# Fitting a nanobody to the helices of Gp27

A helical surface is an awkward thing to grip. Its backbone is largely occupied with its own hydrogen bonds, so a binder mostly meets side chains. On Gp27, the target here, these mix acids and lysines with aromatic and other hydrophobic groups. The problem is to cover the greasy parts without stripping water from charges that then have no partner.

The target sequence: MTYLEAVKEDRQQCMDGLKELVALPKLETRYTNLASIAINKEIKWLMACIHDMNKKIKLEEKKNDRN

The starting nanobody, of 126 residues: EVQLVESGGGLVQAGGSLRLFCAASGFTLRFFVAAWLRQAPGKRREWVADIRISGYTRYADSVKDRFTISRDNAKNTVSLQMNSLKPEDTAIYFCARSDRYHAAADARDDDVYDYWGQGTQVTVSS

Co-folded model of the target and the binder:
């Protein structure tokens, strides 16, 4: 597996995780939305990971195109 | 609230084995690049191994074929199996995670980590 392939797989794992979290039913609680807060925090982190990986993949593809 | 806690260090004779553990709390370790680094007395901290989100692993040449990094997503832990230990493996071992800005960066760069633990001592006697 090349480094570019590994980063693409990392992105796919983050995208799969994000899809699963967005699809979860909302938790209904009388006292707190702690589970919802935790889920939204993870969604934010996954979106940041995907953004970072998109930038890296674009840079690596530019290097490969020059060859 | 983000914490990484290393354990499993100790004194072992050369040729022996140890397994280090890193427990993460306050975040889901699964979605980070995790690494083990070490620092021997009087030396700079050096990268030992990393594991990417995909499970892709890399090792320093000095530990390749002797050390194995692994991840347990169910327990939110990363571990380092160290076999055929040598006196030069004596160091404090740190578990670290990359930050989100550096999740795609080369984990060998020393400014890509935003959290790591206090370390666990490994001492290998001859």
């Amino acid at each position: 597996m090349t480094y570019l392939e590994a980063v693409k797989e990392d992105r796919q794992q983050c995208m799969d995780g994000l899809k699963e979290l967005v699809a979860l039913p909302k938790l209904e609680t009388r006292y707190t939305n702690l589970a919802s807060i935790a889920i939204n925090k993870e969604i934010k982190w996954l979106m940041a990971c995907i953004h970072d990986m998109n930038k890296k993949i674009k840079l690596e593809e530019k290097k490969n195109d020059r060859n | 609230e983000v914490q990484l806690v290393e354990s499993g260090g100790g004194l072992v004779q050369a040729g022996g084995s140890l397994r280090l553990f890193c427990a993460a709390s306050g975040f889901t370790l699964r979605f980070f690049v995790a690494a083990w680094l070490r620092q021997a007395p009087g030396k700079r901290r050096e990268w030992v191994a990393d594991i990417r989100i995909s499970g892709y692993t890399r090792y320093a040449d000095s530990v390749k074929d002797r050390f194995t990094i692994s991840r347990d997503n169910a327990k939110n832990t990363v571990s380092l199996q160290m076999n055929s230990l040598k006196p030069e493996d004596t160091a404090i071992y740190f578990c670290a995670r990359s930050d989100r800005y550096h999740a795609a960066a080369d984990a060998r760069d020393d400014d890509v980590y935003d959290y790591w633990g206090q370390g666990t001592q490994v001492t290998v006697s001859s």

Every structure and every effect on binding described here is computed, not measured. Residues are numbered sequentially along each chain, not by an antibody scheme. Each candidate makes one or two swaps in the incumbent, the best design so far.

Candidate 1. F27W and F31I change two phenylalanines in CDR1, the first binding loop. The starting design has no reliable placement on Gp27, so neither has known contacts. The pair is computed to be unfavorable. The placement stays uncertain, leaving no structural explanation.

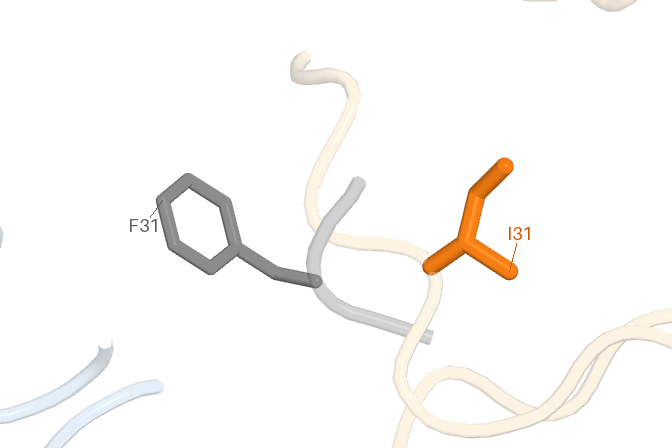
F31I, with the old binder laid onto the new pose: the old side chain is gray and the new one orange, while target residues, blue in close-ups, are too distant to appear. The close-ups each come from a single predicted structure, whose polar contacts are dashed; a bond that most other predictions lack is treated as absent in the text.

Candidate 2. In CDR3, R100F trades a charge for a ring and A104R adds a charge nearby, both at positions without assignable partners. Predicted binding is reduced. Again no dependable pose emerges, and the two effects cannot be separated.

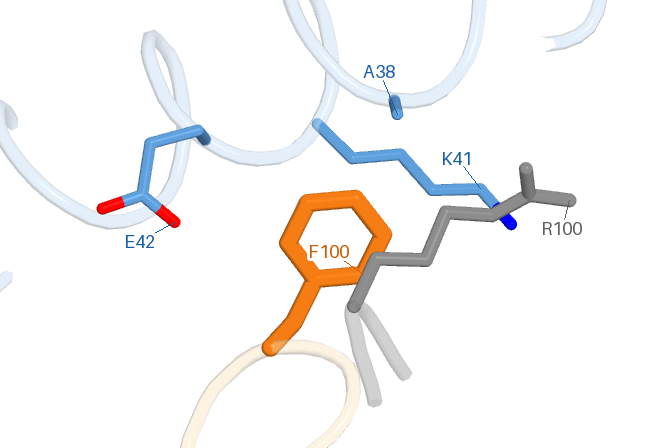
R100F near target Ala38, Lys41 and Glu42, with the old binder laid onto the new pose.

Candidate 3. I53P puts proline into CDR2 in place of Ile53, whose contacts are also undefined. It comes out behind in the prediction. Proline may restrict the loop unhelpfully, but with the pose still unsettled, that is a guess.

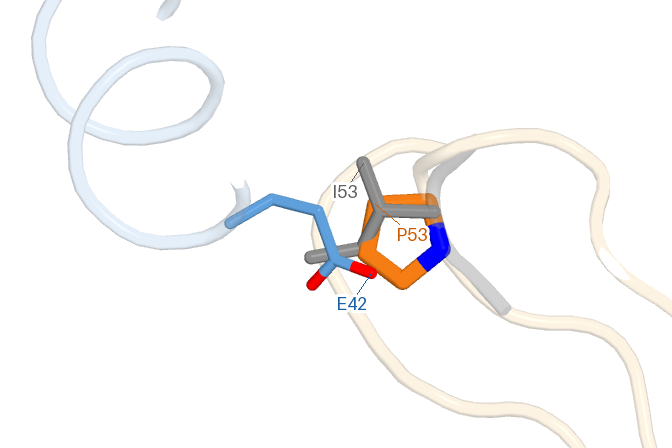
I53P near target Glu42, with the old binder laid onto the new pose.

Candidate 4. R100P and A105G replace two CDR3 residues with no established partners. Predicted binding is improved, and both swaps enter the incumbent. A credible pose appears, with Pro100 resting against target Cys49 and Met53 and Gly105 grazing target Tyr3 and Lys56. Stiffening one point and loosening another may help the loop fit, though neither swap can take the credit alone.

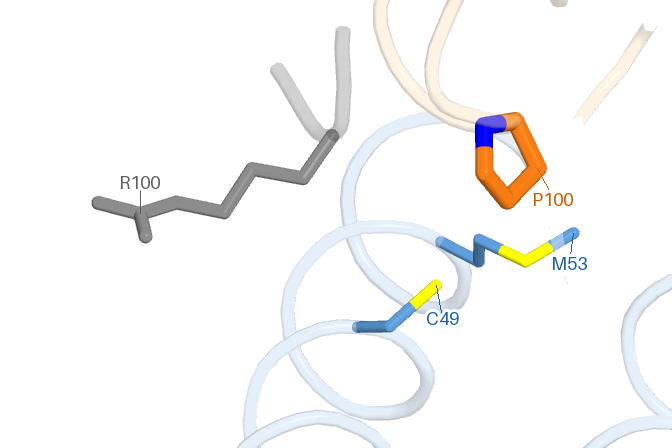
R100P with target Cys49 and Met53, the old binder laid onto the new pose.

Candidate 5. F32L removes a CDR1 ring that lies against target Trp45. The swap is predicted to be harmless but no better, so the incumbent stays. Leu32 keeps that contact, suggesting that a nonaromatic hydrophobe can do the job. Elsewhere, binder Ser54 gains a hydrogen bond to the backbone of target Ala6, while links to target Glu42 and Val7 are lost.

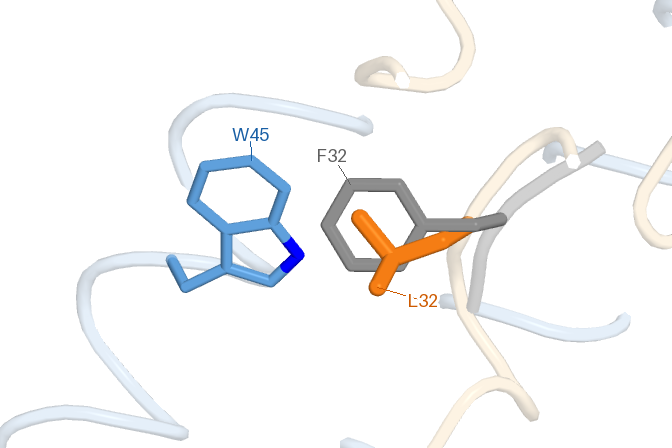
F32L beside target Trp45.

Candidate 6. R58Y changes a CDR2 arginine that touches target Tyr3, and Y101L changes a CDR3 tyrosine lying against target Asp52 and Lys56. The modelled interaction gets weaker, and the nanobody can no longer be placed reliably. Losing the broad ring of Tyr101 could matter, but either swap may be responsible.

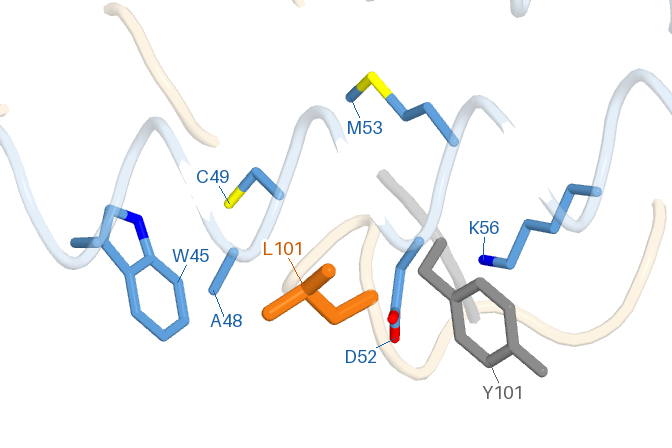
Y101L with target Trp45, Ala48, Cys49, Asp52, Met53 and Lys56.

Candidate 7. S98L puts a larger, hydrophobic side chain at CDR3's Ser98, which has no consistent contact with Gp27. It comes out far ahead in the prediction and is carried forward. Leu98 has no consistent contact either, but binder Val2 and Phe27 now meet target Trp45, and the backbone of binder Thr28 hydrogen-bonds to target Glu42. Binder Phe31 loses its packing against target Cys14, as does Pro100 against target Cys49 and Met53. Leucine probably acts within the nanobody, changing how its loops are presented.

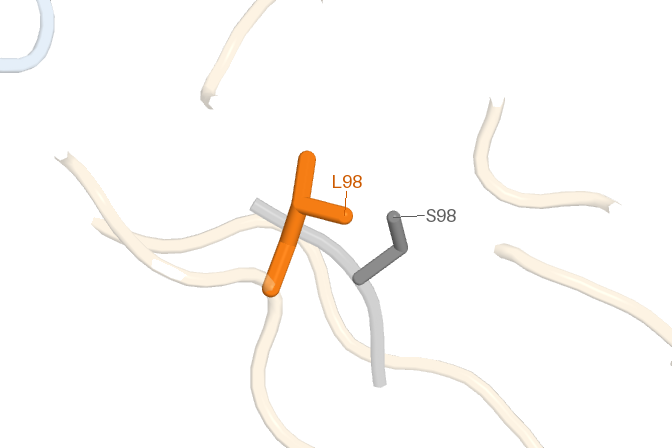
S98L, with no target residue near enough to draw.

Candidate 8. I53H and Y56E both alter CDR2. Ile53 nestles against target Asp10 and Gln13, hydrogen-bonding to Asp10 through its backbone, while Tyr56 covers target Met1, Tyr3 and Ala6. Together the swaps are computed to be strongly unfavorable. No trustworthy pose remains. Making both packing groups more polar, and one an acid near an acidic helix, is a plausible cause.

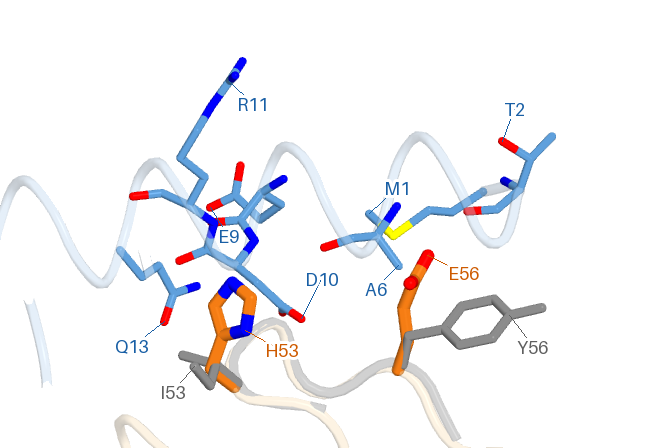
I53H and Y56E laid onto the earlier pose, near target residues including Met1, Ala6, Asp10 and Gln13.

Candidate 9. I53L moves a branch in the side chain that contacts target Asp10 and Gln13. Predicted binding is reduced. Leu53 keeps both partners and the backbone hydrogen bond, so the contacts do not explain the loss. Isoleucine's particular shape may suit this loop better.

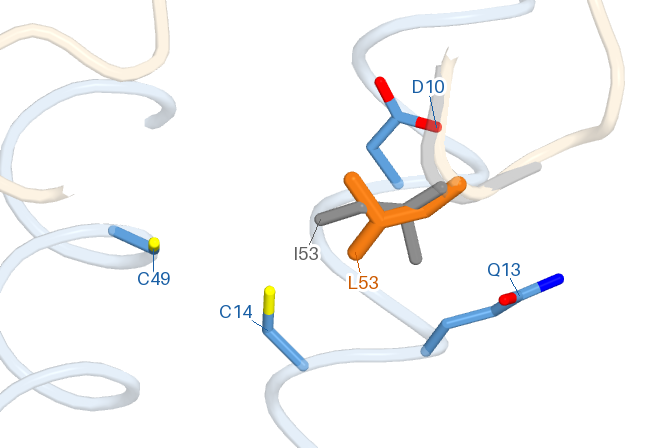
I53L with target Asp10, Gln13, Cys14 and Cys49.

Candidate 10. R52I replaces CDR2's Arg52, which lies against target Tyr3 and Asp10, making a hydrogen bond to the first and a salt bridge to the second. The swap is predicted to be harmful. Ile52 touches target Ala6, Val7 and Asp10, and CDR3 gains packing with target Cys49 and Asp52, while contacts with target Met1 and Met53 drop away. The new packing apparently cannot replace arginine's polar interactions.

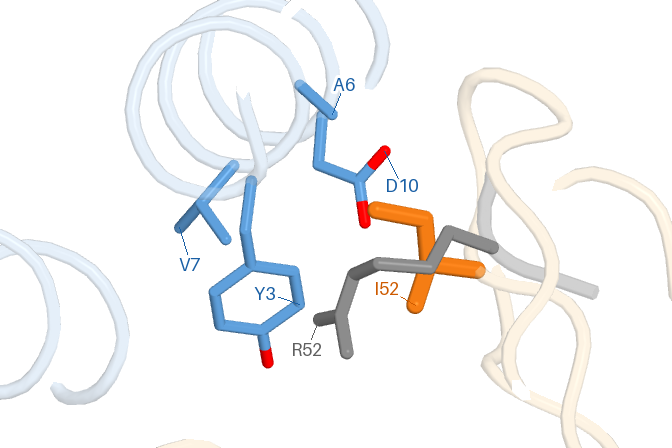
R52I with target Tyr3, Ala6, Val7 and Asp10.

Candidate 11. S54D changes a CDR2 serine that touches target Glu9 and hydrogen-bonds to target Asp10 through both backbone and side chain. The modelled interaction gets much weaker, and the pose becomes uncertain. The likely reason is that aspartate replaces a hydrogen-bond donor with a negative charge beside two acids.

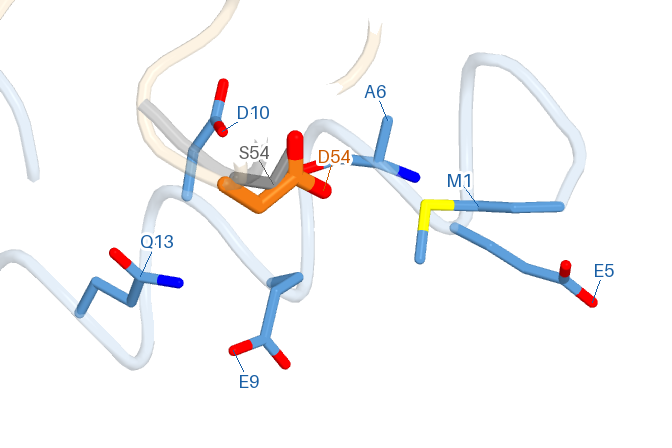
S54D laid onto the earlier pose, near target residues including Glu5, Glu9 and Asp10.

Candidate 12. R52Y puts tyrosine in place of the arginine that links target Tyr3 and Asp10. This candidate comes out behind in the prediction. Tyr52 touches both and still hydrogen-bonds to Tyr3, but the salt bridge is gone, and binder Ala104 loses its packing with target Met53 and Lys56. That points to the value of the charge itself.

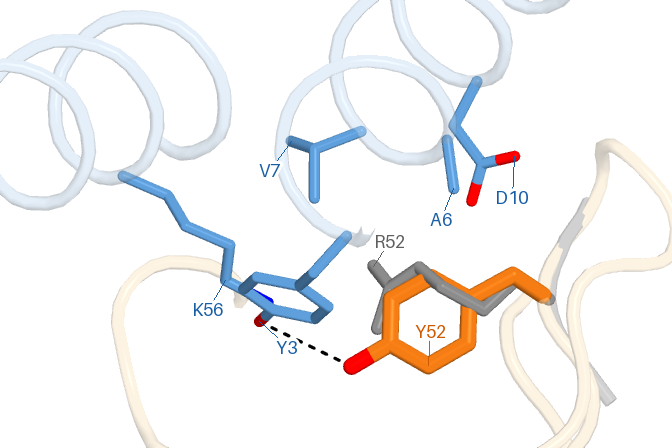
R52Y with target Tyr3, Ala6, Val7, Asp10 and Lys56.

Candidate 13. G26I adds a side chain where CDR1 just brushes target Glu42 and Trp45, and R52W replaces the arginine at target Tyr3 and Asp10. Predicted binding is sharply reduced, with no dependable pose left. Tryptophan cannot make the salt bridge, and isoleucine may strain a loop that held glycine, but their shares are unknown.

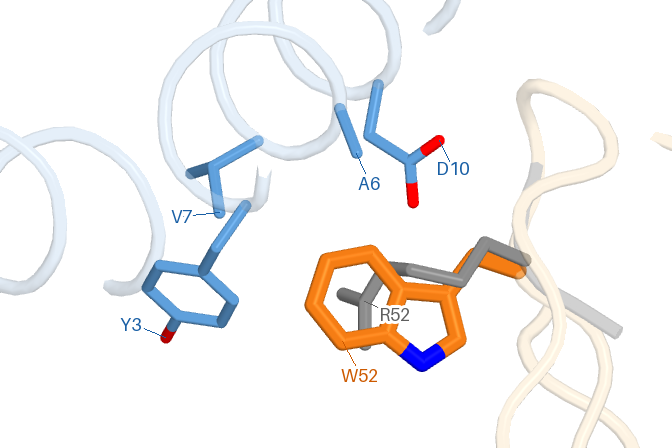
R52W with target Tyr3, Ala6, Val7 and Asp10.

Candidate 14. R52F offers a plain ring to Arg52's partners, target Tyr3 and Asp10. It is computed to be unfavorable. Phe52 lies against both and against target Ala6, with neither hydrogen bond nor salt bridge, and CDR3 loses contacts with target Cys49 and Met53. Covering a carboxylate without pairing its charge again seems a poor trade.

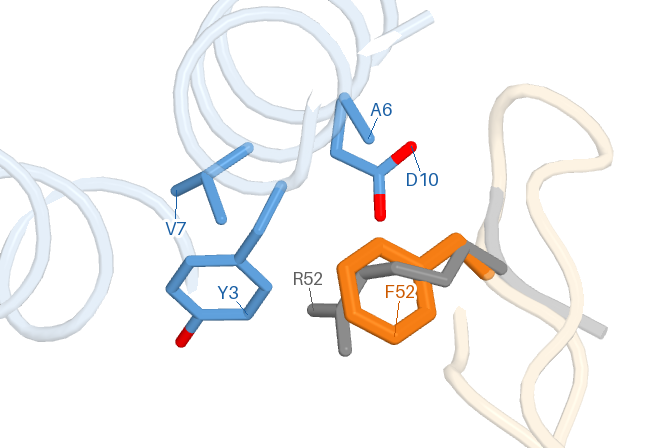
R52F with target Tyr3, Ala6, Val7 and Asp10.

Candidate 15. R58V shortens the other CDR2 arginine, which leans on target Tyr3. Predicted binding is essentially unchanged, and the incumbent stays. Val58 makes no lasting contact, and binder Arg52 loses its packing against target Asp10, though not the salt bridge. Arg58's contact appears dispensable.

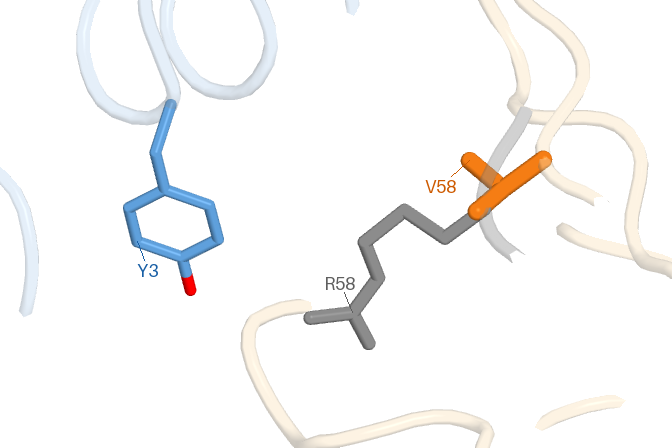
R58V near target Tyr3.

Candidate 16. F32Y adds a hydroxyl to the ring that rests on target Trp45. The modelled interaction gets weaker. Tyr32 keeps that contact and gains a hydrogen bond to target Glu42, but binder Phe27 comes off Trp45. The new bond may not repay the lost packing and the cost of taking polar groups out of water.

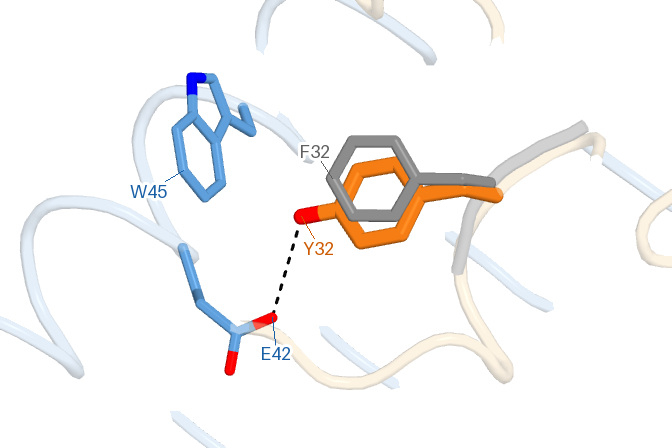
F32Y with target Glu42 and Trp45.

Candidate 17. T28V changes a CDR1 threonine whose backbone and hydroxyl both hydrogen-bond to target Glu42, while R52Y replaces the arginine at target Tyr3 and Asp10. The pair is predicted to be very harmful. Val28 touches Glu42 but keeps only the backbone bond, and Tyr52 meets its partners without polar bonds. Binder Arg30 loses its salt bridge to target Glu20, and CDR3 loses contacts with target Cys49. Since R52Y alone costs less, the threonine hydroxyl probably matters too.

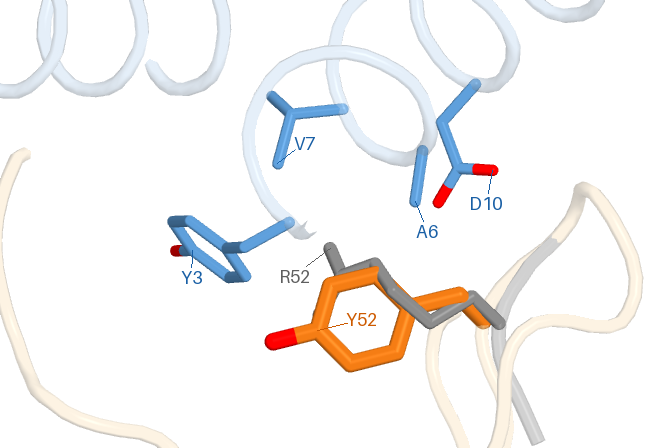
R52Y with target Tyr3, Ala6, Val7 and Asp10.

Candidate 18. F27R puts a positive charge where Phe27 lies against target Trp45. It comes out behind in the prediction. Arg27 forms a salt bridge with target Glu42, but it leaves Trp45, as does binder Val2, and binder Thr28 loses its hydrogen bonds to Glu42. Despite new contacts with target Cys14 and Tyr3, the charge pair seems to displace a better arrangement.

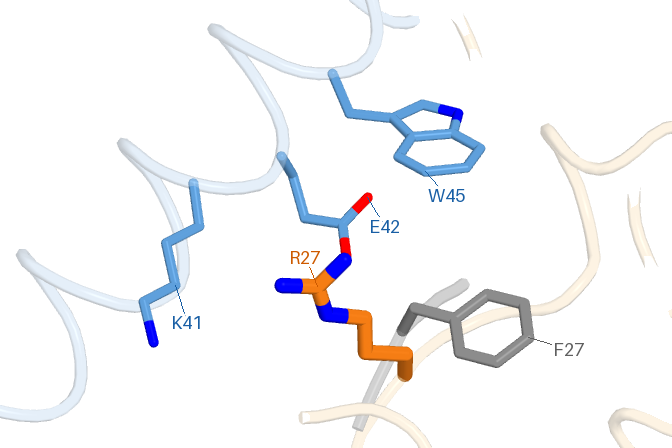
F27R with target Lys41, Glu42 and Trp45.

Candidate 19. V33L lengthens a CDR1 residue that only skims target Asp10. The swap is computed to be favorable and joins the incumbent. Leu33 has no persistent target contact, but binder Ser54 now touches target Ala6 and hydrogen-bonds to its backbone. Binder Pro100 regains packing with target Cys49, while Ala104 leaves target Met53. The benefit is probably indirect, through the positioning of neighboring loops.

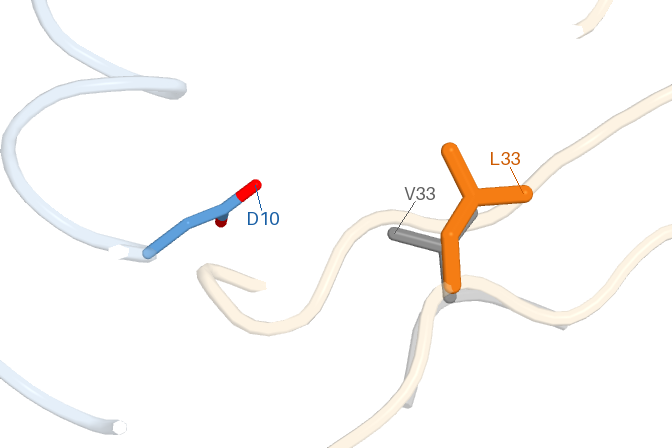
V33L near target Asp10.

The best design overall is candidate 19, carrying V33L, S98L, R100P and A105G. It comes out far ahead of the start in the prediction, although confidence in its modelled interface is only moderate.

The final sequence: EVQLVESGGGLVQAGGSLRLFCAASGFTLRFFLAAWLRQAPGKRREWVADIRISGYTRYADSVKDRFTISRDNAKNTVSLQMNSLKPEDTAIYFCARLDPYHAAGDARDDDVYDYWGQGTQVTVSS

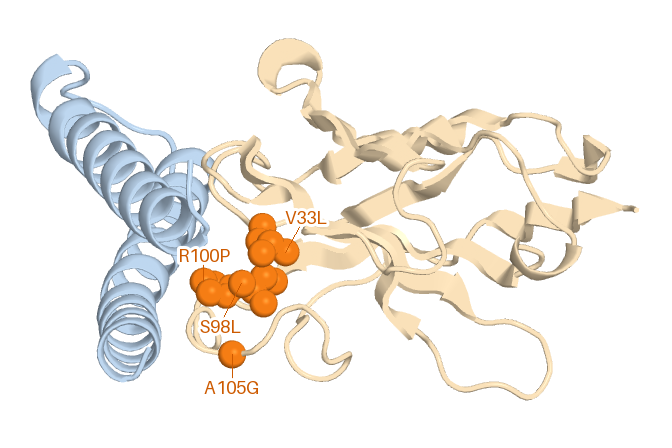
The final complex, with the target pale blue, the binder pale orange and the side chains that differ from the start as orange spheres.

What does Gp27 want from a binder? Around target Tyr3 and Asp10, the predictions favor a CDR2 that answers the acid: a positive Arg52, a small hydrogen-bond donor in Ser54, and isoleucine over leucine at position 53, with Tyr56 packing alongside. Around target Trp45, they favor hydrophobic cover from binder Val2, Phe27 and Phe32, with leucine tolerated at 32, while binder Thr28 hydrogen-bonds to target Glu42.

In CDR3, the predictions favor Pro100 and Gly105 as a pair, with the proline against target Trp45 and Cys49 and the loop's backbone bonding to target Asp52 and Lys56. They also favor leucines at binder positions 33 and 98, which seem to support the interface from behind. They disfavor neutral replacements for binder Arg52, an acid facing target Glu9 and Asp10, and new polar bonds to target Glu42 that come at the expense of packing around Trp45.